The target was the exodeoxyribonuclease 7 small subunit from Burkholderiales.

Target sequence: MPKAPSPSSPPASEPGTPPLPANYEEAMRELEQLVVQLESGELPLEQLLAAYQRGAELLQFCNGRLEAVESQIKVLDEGMLKPWTPE

Starting binder sequence: HLRREIRRRFGAEVAERLIAFHRNPTSDPAEVSFIRRQAENKLARFAAMNERGEVSRELFEFVLSVLRGLERVYARRLERLFRRRRGLSR

Co-folded model of the target and the binder:
């Protein structure tokens, strides 16, 4: 059985895989920055697909956060699914 | 009423721009950036107030609706830019 105590120190960031944002505000900010970079045309070609994939990840993260909040509020959208709380 | 509450929370000028975006989302980059900053600045505050039950449901739903509109605008811009950068000639 492992006996080592769990380290609580923050990991040193390796630039291989960017982490997901900590919150909605950071995600939206990063998303806008990505769009600006793509519009400028300054991204290297080899990074173009990765930038698009990152944008899709950020959008999915944002949508998931909003869906979670809506589930807690019981938002009724006309023409949408019924509230999530009927069990 | 909701319009009056939006004006109180955001100020009259900002409120009218948010309401206009909510009704008919624009792709204009300057307006999109402005709407994002206004809604983003209020989201963190409203989330804390909502946990305490201090925000009206209608106002919070309005802010969420604005944010969903922004997400749709960003999604369309990304898709359009990616297709254009791939050099698709259709």
């Amino acid at each position: 059985m492992p006996k080592a105590p769990s380290p609580s120190s923050p990991p040193a960031s390796e630039p291989g895989t960017p982490p997901l944002p900590a919150n909605y505000e950071e995600a939206m900010r990063e998303l806008e920055q990505l769009v600006v970079q793509l519009e400028s045309g300054e991204l290297p070609l080899e990074q173009l697909l990765a930038a698009y994939q990152r944008g899709a990840e950020l959008l999915q993260f944002c949508n998931g956060r909003l869906e979670a909040v809506e589930s807690q509020i019981k938002v009724l959208d006309e023409g949408m699914l019924k509230p999530w709380t009927p069990e | 009423h909701l319009r009056r509450e939006i004006r109180r929370r955001f100020g009259a000028e900002v409120a009218e721009r948010l309401i206009a975006f909510h009704r008919n989302p624009t792709s204009d980059p300057a307006e999109v950036s402005f709407i994002r900053r206004q809604a983003e600045n209020k989201l963190a505050r409203f989330a804390a107030m909502n946990e305490r039950g201090e925000v009206s449901r209608e106002l919070f739903e309005f802010v969420l609706s604005v944010l969903r509109g922004l997400e749709r605008v960003y999604a369309r811009r990304l898709e359009r830019l990616f297709r254009r950068r791939r050099g698709l000639s259709r």

All structures and effects reported here were computed rather than measured, with each outcome reflecting how a modelled interface was rated.

The first step combined F60W/E61V in the binder and ranked lower than the starting design. F60 had rested against target V69 and I73, whereas E61 had no consistent partner. The variant could not be placed reliably on the target. Tryptophan may have been too bulky for this patch, but its effect was not separated from that of the valine.

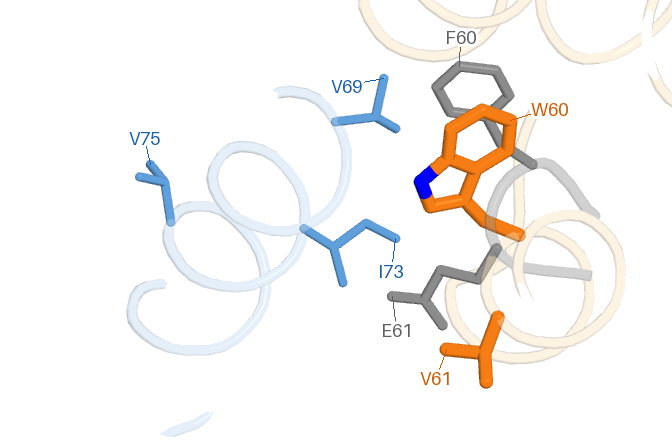
F60W/E61V near target V69, I73 and V75, with old side chains in gray, new ones in orange and target residues in blue. Only one of the repeated predictions is pictured each time, with dashes for its possible hydrogen bonds; a bond that most other predictions lack is treated as absent in the text.

With L67N, predicted binding was much stronger. The leucine had touched target Y24 and L66; the asparagine stayed against Y24 and formed a hydrogen bond with it, while binder E71 lost its own bond to that tyrosine. A small, neutral amide was plausibly a better partner for the tyrosine than a carboxylate, which is costly to bury. This variant became the parent, the design on which subsequent changes were made.

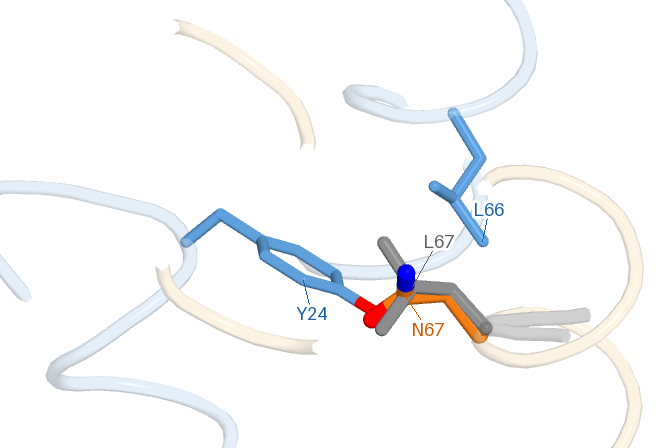
L67N beside target Y24 and L66.

L64Y/L78D was predicted to be strongly deleterious. In the parent, L64 lay against target L66 and E70, and L78 against target Y52 and G55. No dependable binding arrangement emerged for the variant. Placing a charged aspartate on a largely nonpolar surface was a likely liability, although the larger residue at 64 may also have contributed.

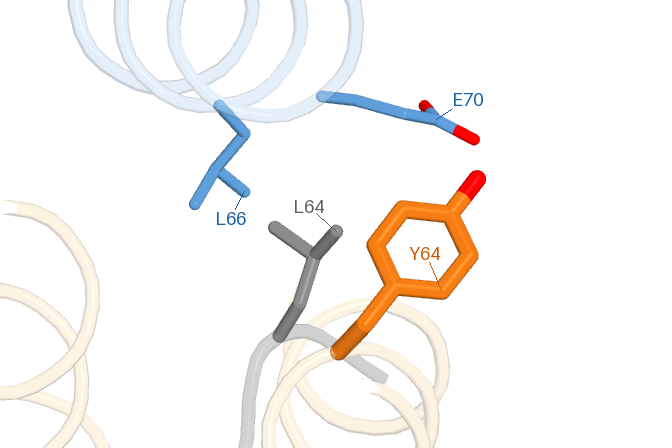
L64Y overlaid on the parent's pose, with target L66 and E70.

Predicted affinity fell sharply for L78A alone. Shortening the side chain that had covered target Y52 and G55 left the binder's placement uncertain. Because glycine leaves a hollow in a helix surface, position 78 probably needed a large hydrophobic group to fill the space.

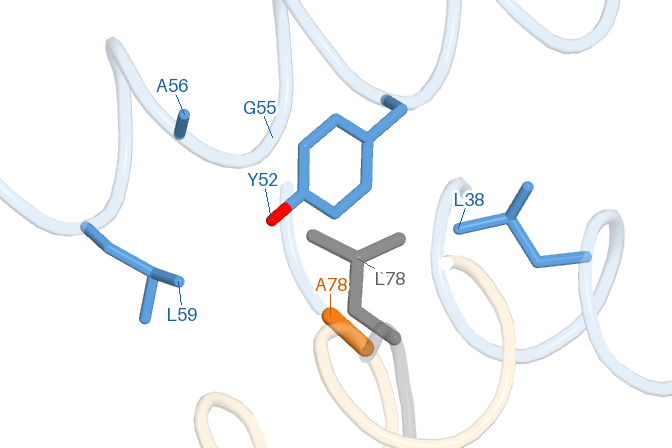
L78A facing target L38, Y52, G55, A56 and L59.

R36E/E79D came out behind the parent in the prediction. Binder R36 had formed a salt bridge with target E32, despite lying near the positive target R29. Glutamate kept the contact with target M28 and hydrogen-bonded to the R29 backbone, but put a negative charge beside E32. Position 79 had no regular contact in either form, so the charge reversal was the likelier cause.

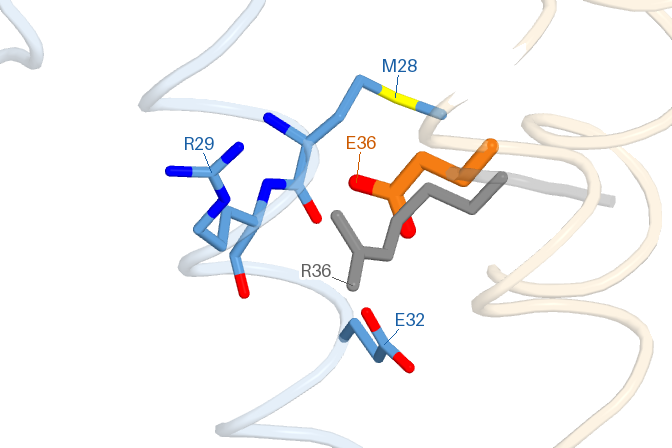
R36E with target M28, R29 and E32.

The next step, N67A/R68H, weakened predicted binding. Alanine touched target Y24 and L66 but could not supply the hydrogen bond to Y24. Histidine remained against L66 and replaced the arginine's salt bridge to target E70 with a hydrogen bond. Either loss could have accounted for the result.

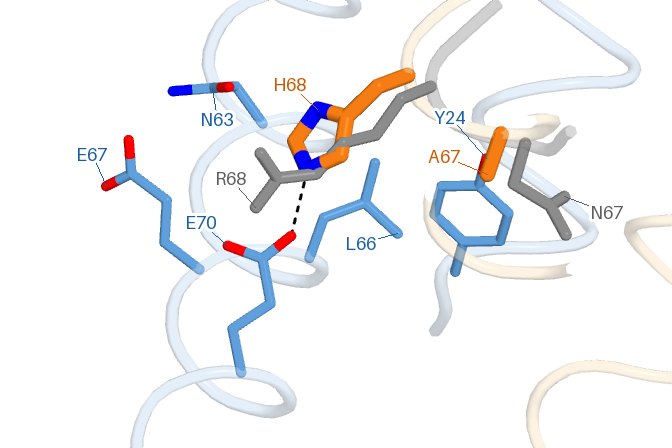
N67A/R68H among target Y24, N63, L66, E67 and E70.

R57N was predicted to be neutral. The arginine had leaned on target I73 and paired with target D77, and the asparagine kept neither interaction. This salt bridge at the end of the interface apparently added little, as is common for charge pairs exposed to water. The parent was retained.

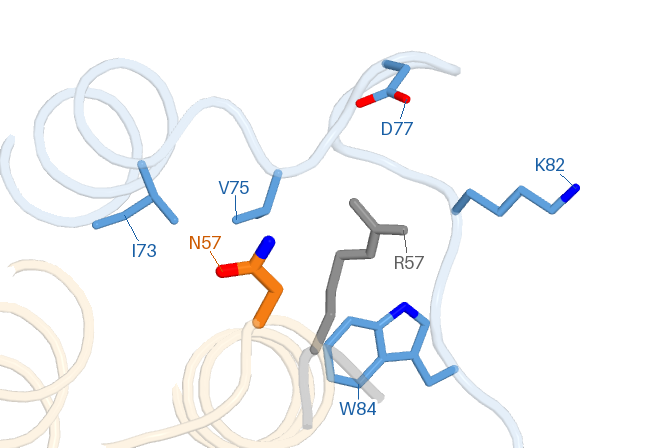
R57N near target I73, V75, D77, K82 and W84.

Y74H/L78W left predicted affinity about the same and was not carried forward. Histidine kept the tyrosine's contacts with target L31 and E32 but lost M28. Tryptophan still covered target Y52 and G55 and extended to L34, L38, A51 and L59. Position 78 thus appeared to have room for a larger hydrophobic residue, though a gain there may have masked a cost at 74.

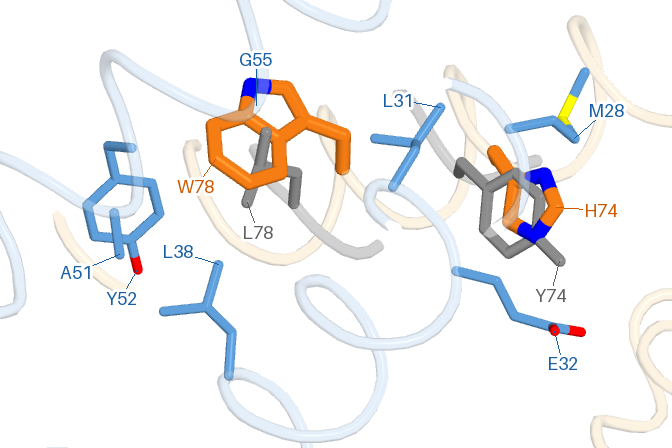
Y74H/L78W against target M28, L31, E32, L38, A51, Y52 and G55.

The E51D variant ranked level with the parent. Binder E51 had only grazed target L76, and the shorter aspartate had no persistent contact. A change that preserved charge at the margin of the site evidently mattered little.

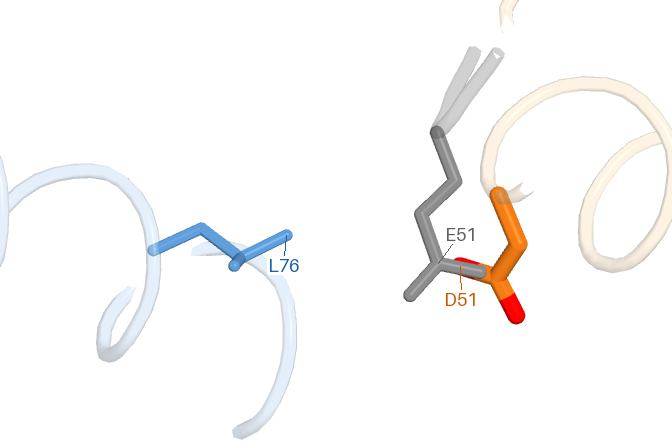
E51D next to target L76.

N41P/E71L was predicted to be beneficial. Binder E71 had contacted target N63 and L66, with a hydrogen bond to the N63 backbone. Leucine gave up that bond but settled among target M28, L59, C62, N63 and L66, a mostly nonpolar pocket. Binder N41 had only brushed target E25, and proline had no steady partner there. Better hydrophobic packing at 71 was the more evident explanation, although neither change was tested alone. Both entered the parent.

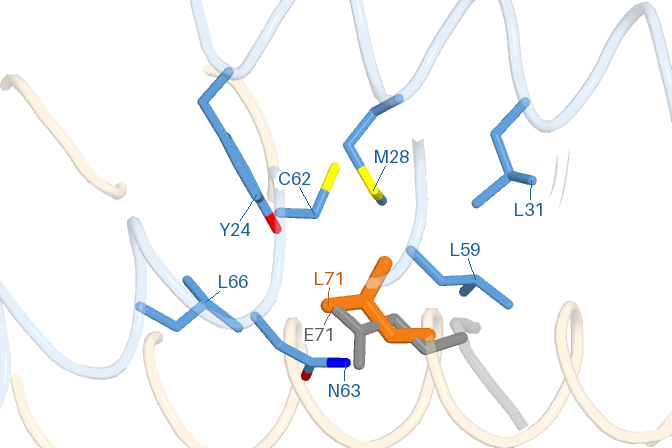
E71L surrounded by target Y24, M28, L31, L59, C62, N63 and L66.

N67M/F82I ranked far lower than this new parent. Methionine still touched target Y24 and L66 but lacked the hydrogen bond to Y24, and binder L43 lost contact with both residues. Isoleucine at 82 met target Y52, as phenylalanine had. A cost at 82 could not be excluded, but the result agreed with the leucine and alanine variants in suggesting that packing alone was a poor substitute for the N67 hydrogen bond.

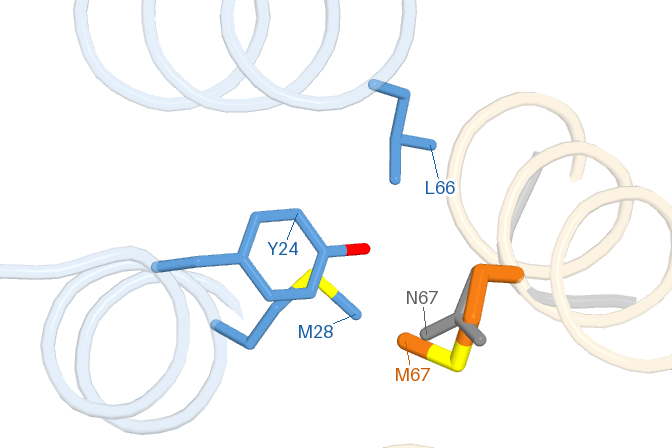
N67M with target Y24, M28 and L66.

For E51Y/Y74E, predicted binding was much weaker. The ring of binder Y74 had spanned target M28, L31 and E32, whereas glutamate reached only L31. Nearby, binder L70 lost target M28 and binder L71 lost target L59, while the new Y51 picked up target L76. Exchanging a broad aromatic surface for an acid near E32 probably disrupted the center of the interface.

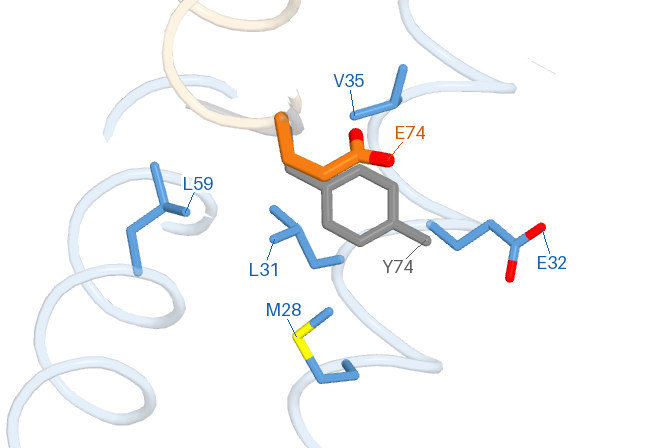
Y74E opposite target M28, L31, E32, V35 and L59.

Predicted affinity fell with E40R/R77V. Arginine at 40 formed a salt bridge with target E25 but lost the glutamate's contacts with target Y24 and M28. Valine at 77 stayed on target V35 but could not replace the salt bridge to target E39. The new charge pair seemingly did not make up for these combined losses.

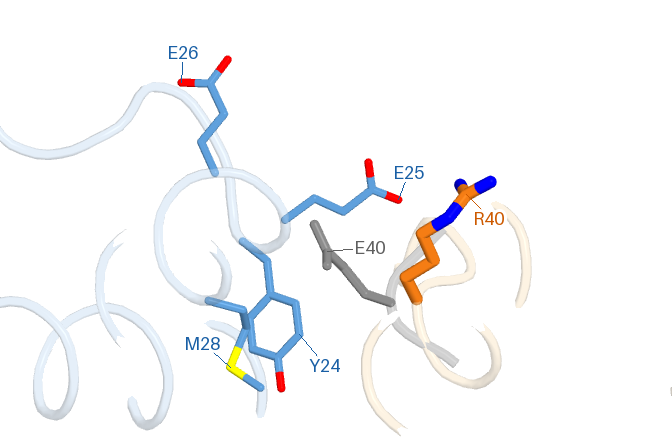
E40R beside target Y24, E25, E26 and M28.

E40N/L70M was predicted to be deleterious. Asparagine touched target Y24, E25 and M28 just as glutamate had, and methionine took over the leucine's contact with M28. The contacts therefore did not explain the result.

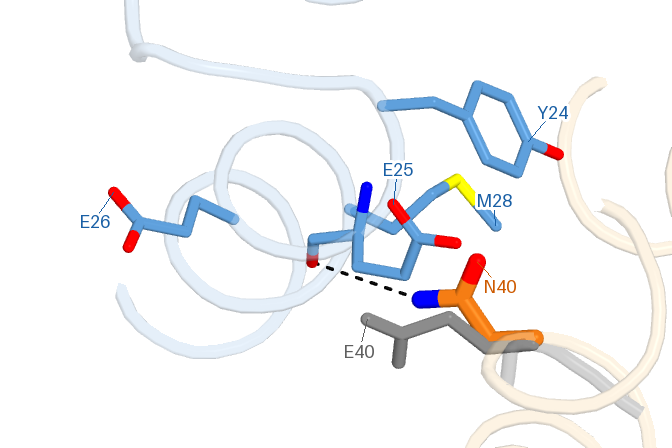
E40N near target Y24, E25, E26 and M28.

L43Y/L70W came out far behind in the prediction. Binder L43 had bridged target Y24 and L66, but the tyrosine lay on L66 and V69 instead. Tryptophan at 70 kept target M28 and spread onto Y24, while binder N67 no longer packed against that residue. Together, the larger rings may have crowded the arrangement around Y24.

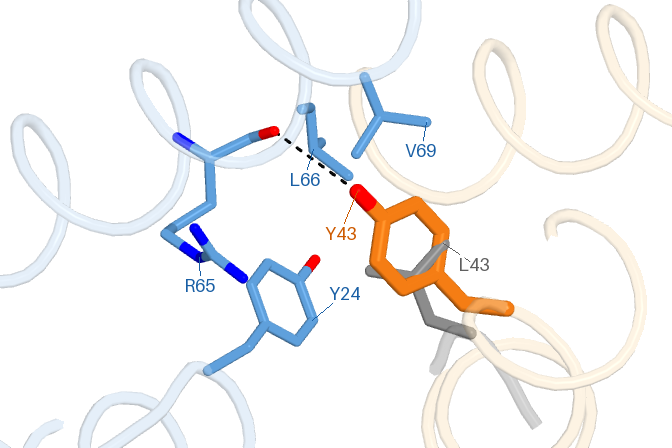
L43Y among target Y24, R65, L66 and V69.

With F60L/L81A, predicted affinity rose substantially. Both smaller residues kept their predecessors' partners: target V69 and I73 for position 60, and target L38 and E39 for position 81. In addition, binder L43 and A47 reached V69, and A47 formed a backbone hydrogen bond with target Q72, although binder N67 lost contact with target L66. Reduced bulk may have let the helices seat more closely, but the benefit could not be assigned to either change. The pair joined N41P, L67N and E71L in the parent.

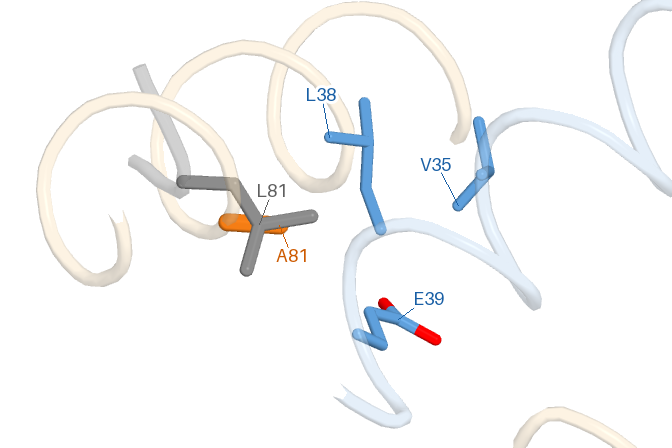
L81A facing target V35, L38 and E39.

R36N/L71Y ranked lower than the updated parent. Asparagine at 36 retained target M28 but lost the salt bridge to target E32. Tyrosine at 71 touched target L59, N63 and L66, without the leucine's contacts to M28 and C62. Both the missing charge pair and the less complete filling of the pocket were possible causes.

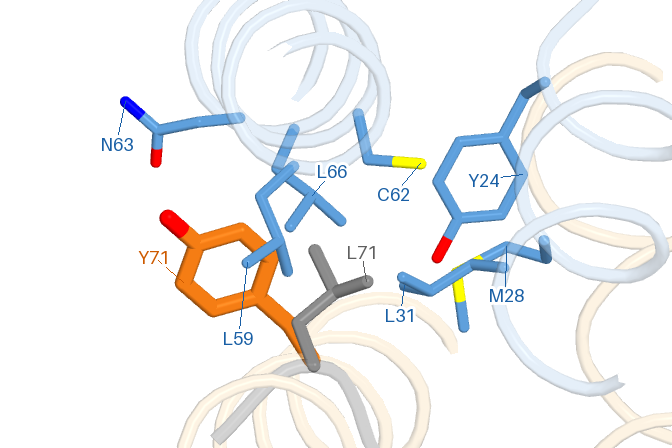
L71Y with target Y24, M28, L31, L59, C62, N63 and L66.

Predicted binding was essentially unchanged by E40A/L59F. Binder E40 had contacted target E25 in this parent, and alanine lay against target Y24 and M28 instead. Binder position 59 did not engage the target consistently before or after. The glutamate at 40 thus seemed dispensable, and the parent stayed as it was.

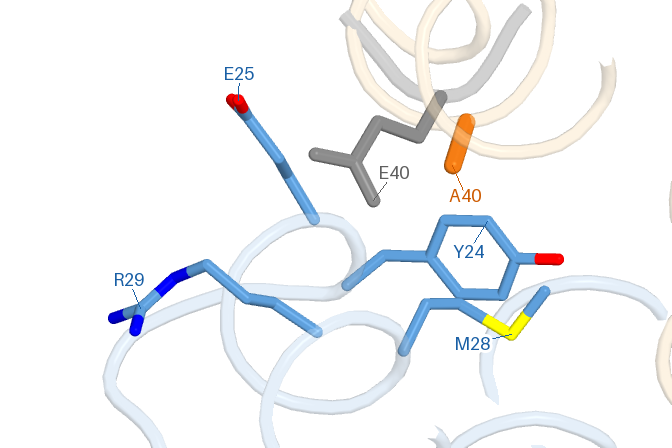
E40A alongside target Y24, E25, M28 and R29.

L64F/L71Y was predicted to be neutral. Phenylalanine kept the contacts of binder L64 with target L66, V69 and E70 and added I73, while tyrosine at 71 again missed target M28 and C62. Either the added packing offset a cost at 71, or tyrosine was tolerated and the decline with R36N/L71Y arose mainly at 36.

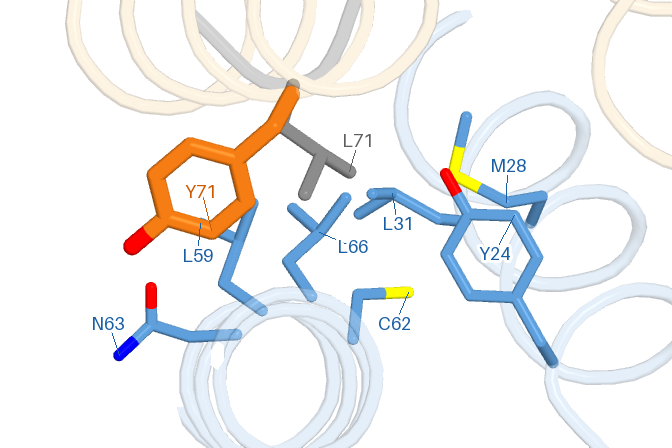
L71Y in the L64F/L71Y variant, with target Y24, M28, L31, L59, C62, N63 and L66.

The best design of the series carried N41P/F60L/L67N/E71L/L81A. It ranked far higher than the starting binder, and its interface was predicted with confidence.

Final binder sequence: HLRREIRRRFGAEVAERLIAFHRNPTSDPAEVSFIRRQAEPKLARFAAMNERGEVSRELLEFVLSVNRGLLRVYARRLERAFRRRRGLSR

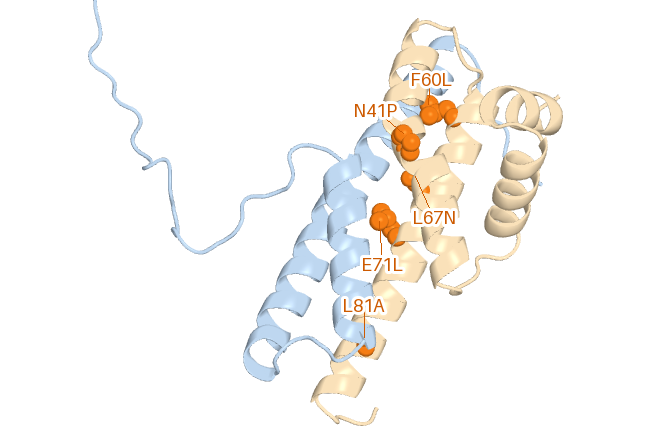
The whole final complex, with the target in pale blue, the binder in pale orange and side chains that differ from the start as orange spheres.

Overall, the predictions favored a binder that laid a hydrophobic helical face along the target's helices and offered target Y24 a neutral hydrogen-bonding partner. The clearest evidence, from single changes, supported asparagine at binder position 67 and a large hydrophobic residue at 78, over target Y52 and G55. Paired changes pointed to leucine at 71 in the pocket around target L59 and C62, an aromatic ring at 74 across target M28, L31 and E32, and leucines at 43 and 70. They also favored modest size toward the ends of the site, with leucine at 60 and alanine at 81. Binder arginines at 36, 68 and 77, paired with target E32, E70 and E39 respectively, appeared worth keeping, although none was tested alone.

The predictions disfavored removing the hydrogen bond at binder position 67 or shortening 78 to alanine. Variants with an acid at 36, 74 or 78, tryptophan at 60, or large rings at both 43 and 70 also ranked lower. Binder positions 51 and 57 tolerated aspartate and asparagine respectively, and 40 appeared to accept alanine. Added bulk brought no clear predicted gain even where it fitted, as at 64 and 78, so matching each side chain's size and polarity to its patch of the target seemed to matter more than extending its reach.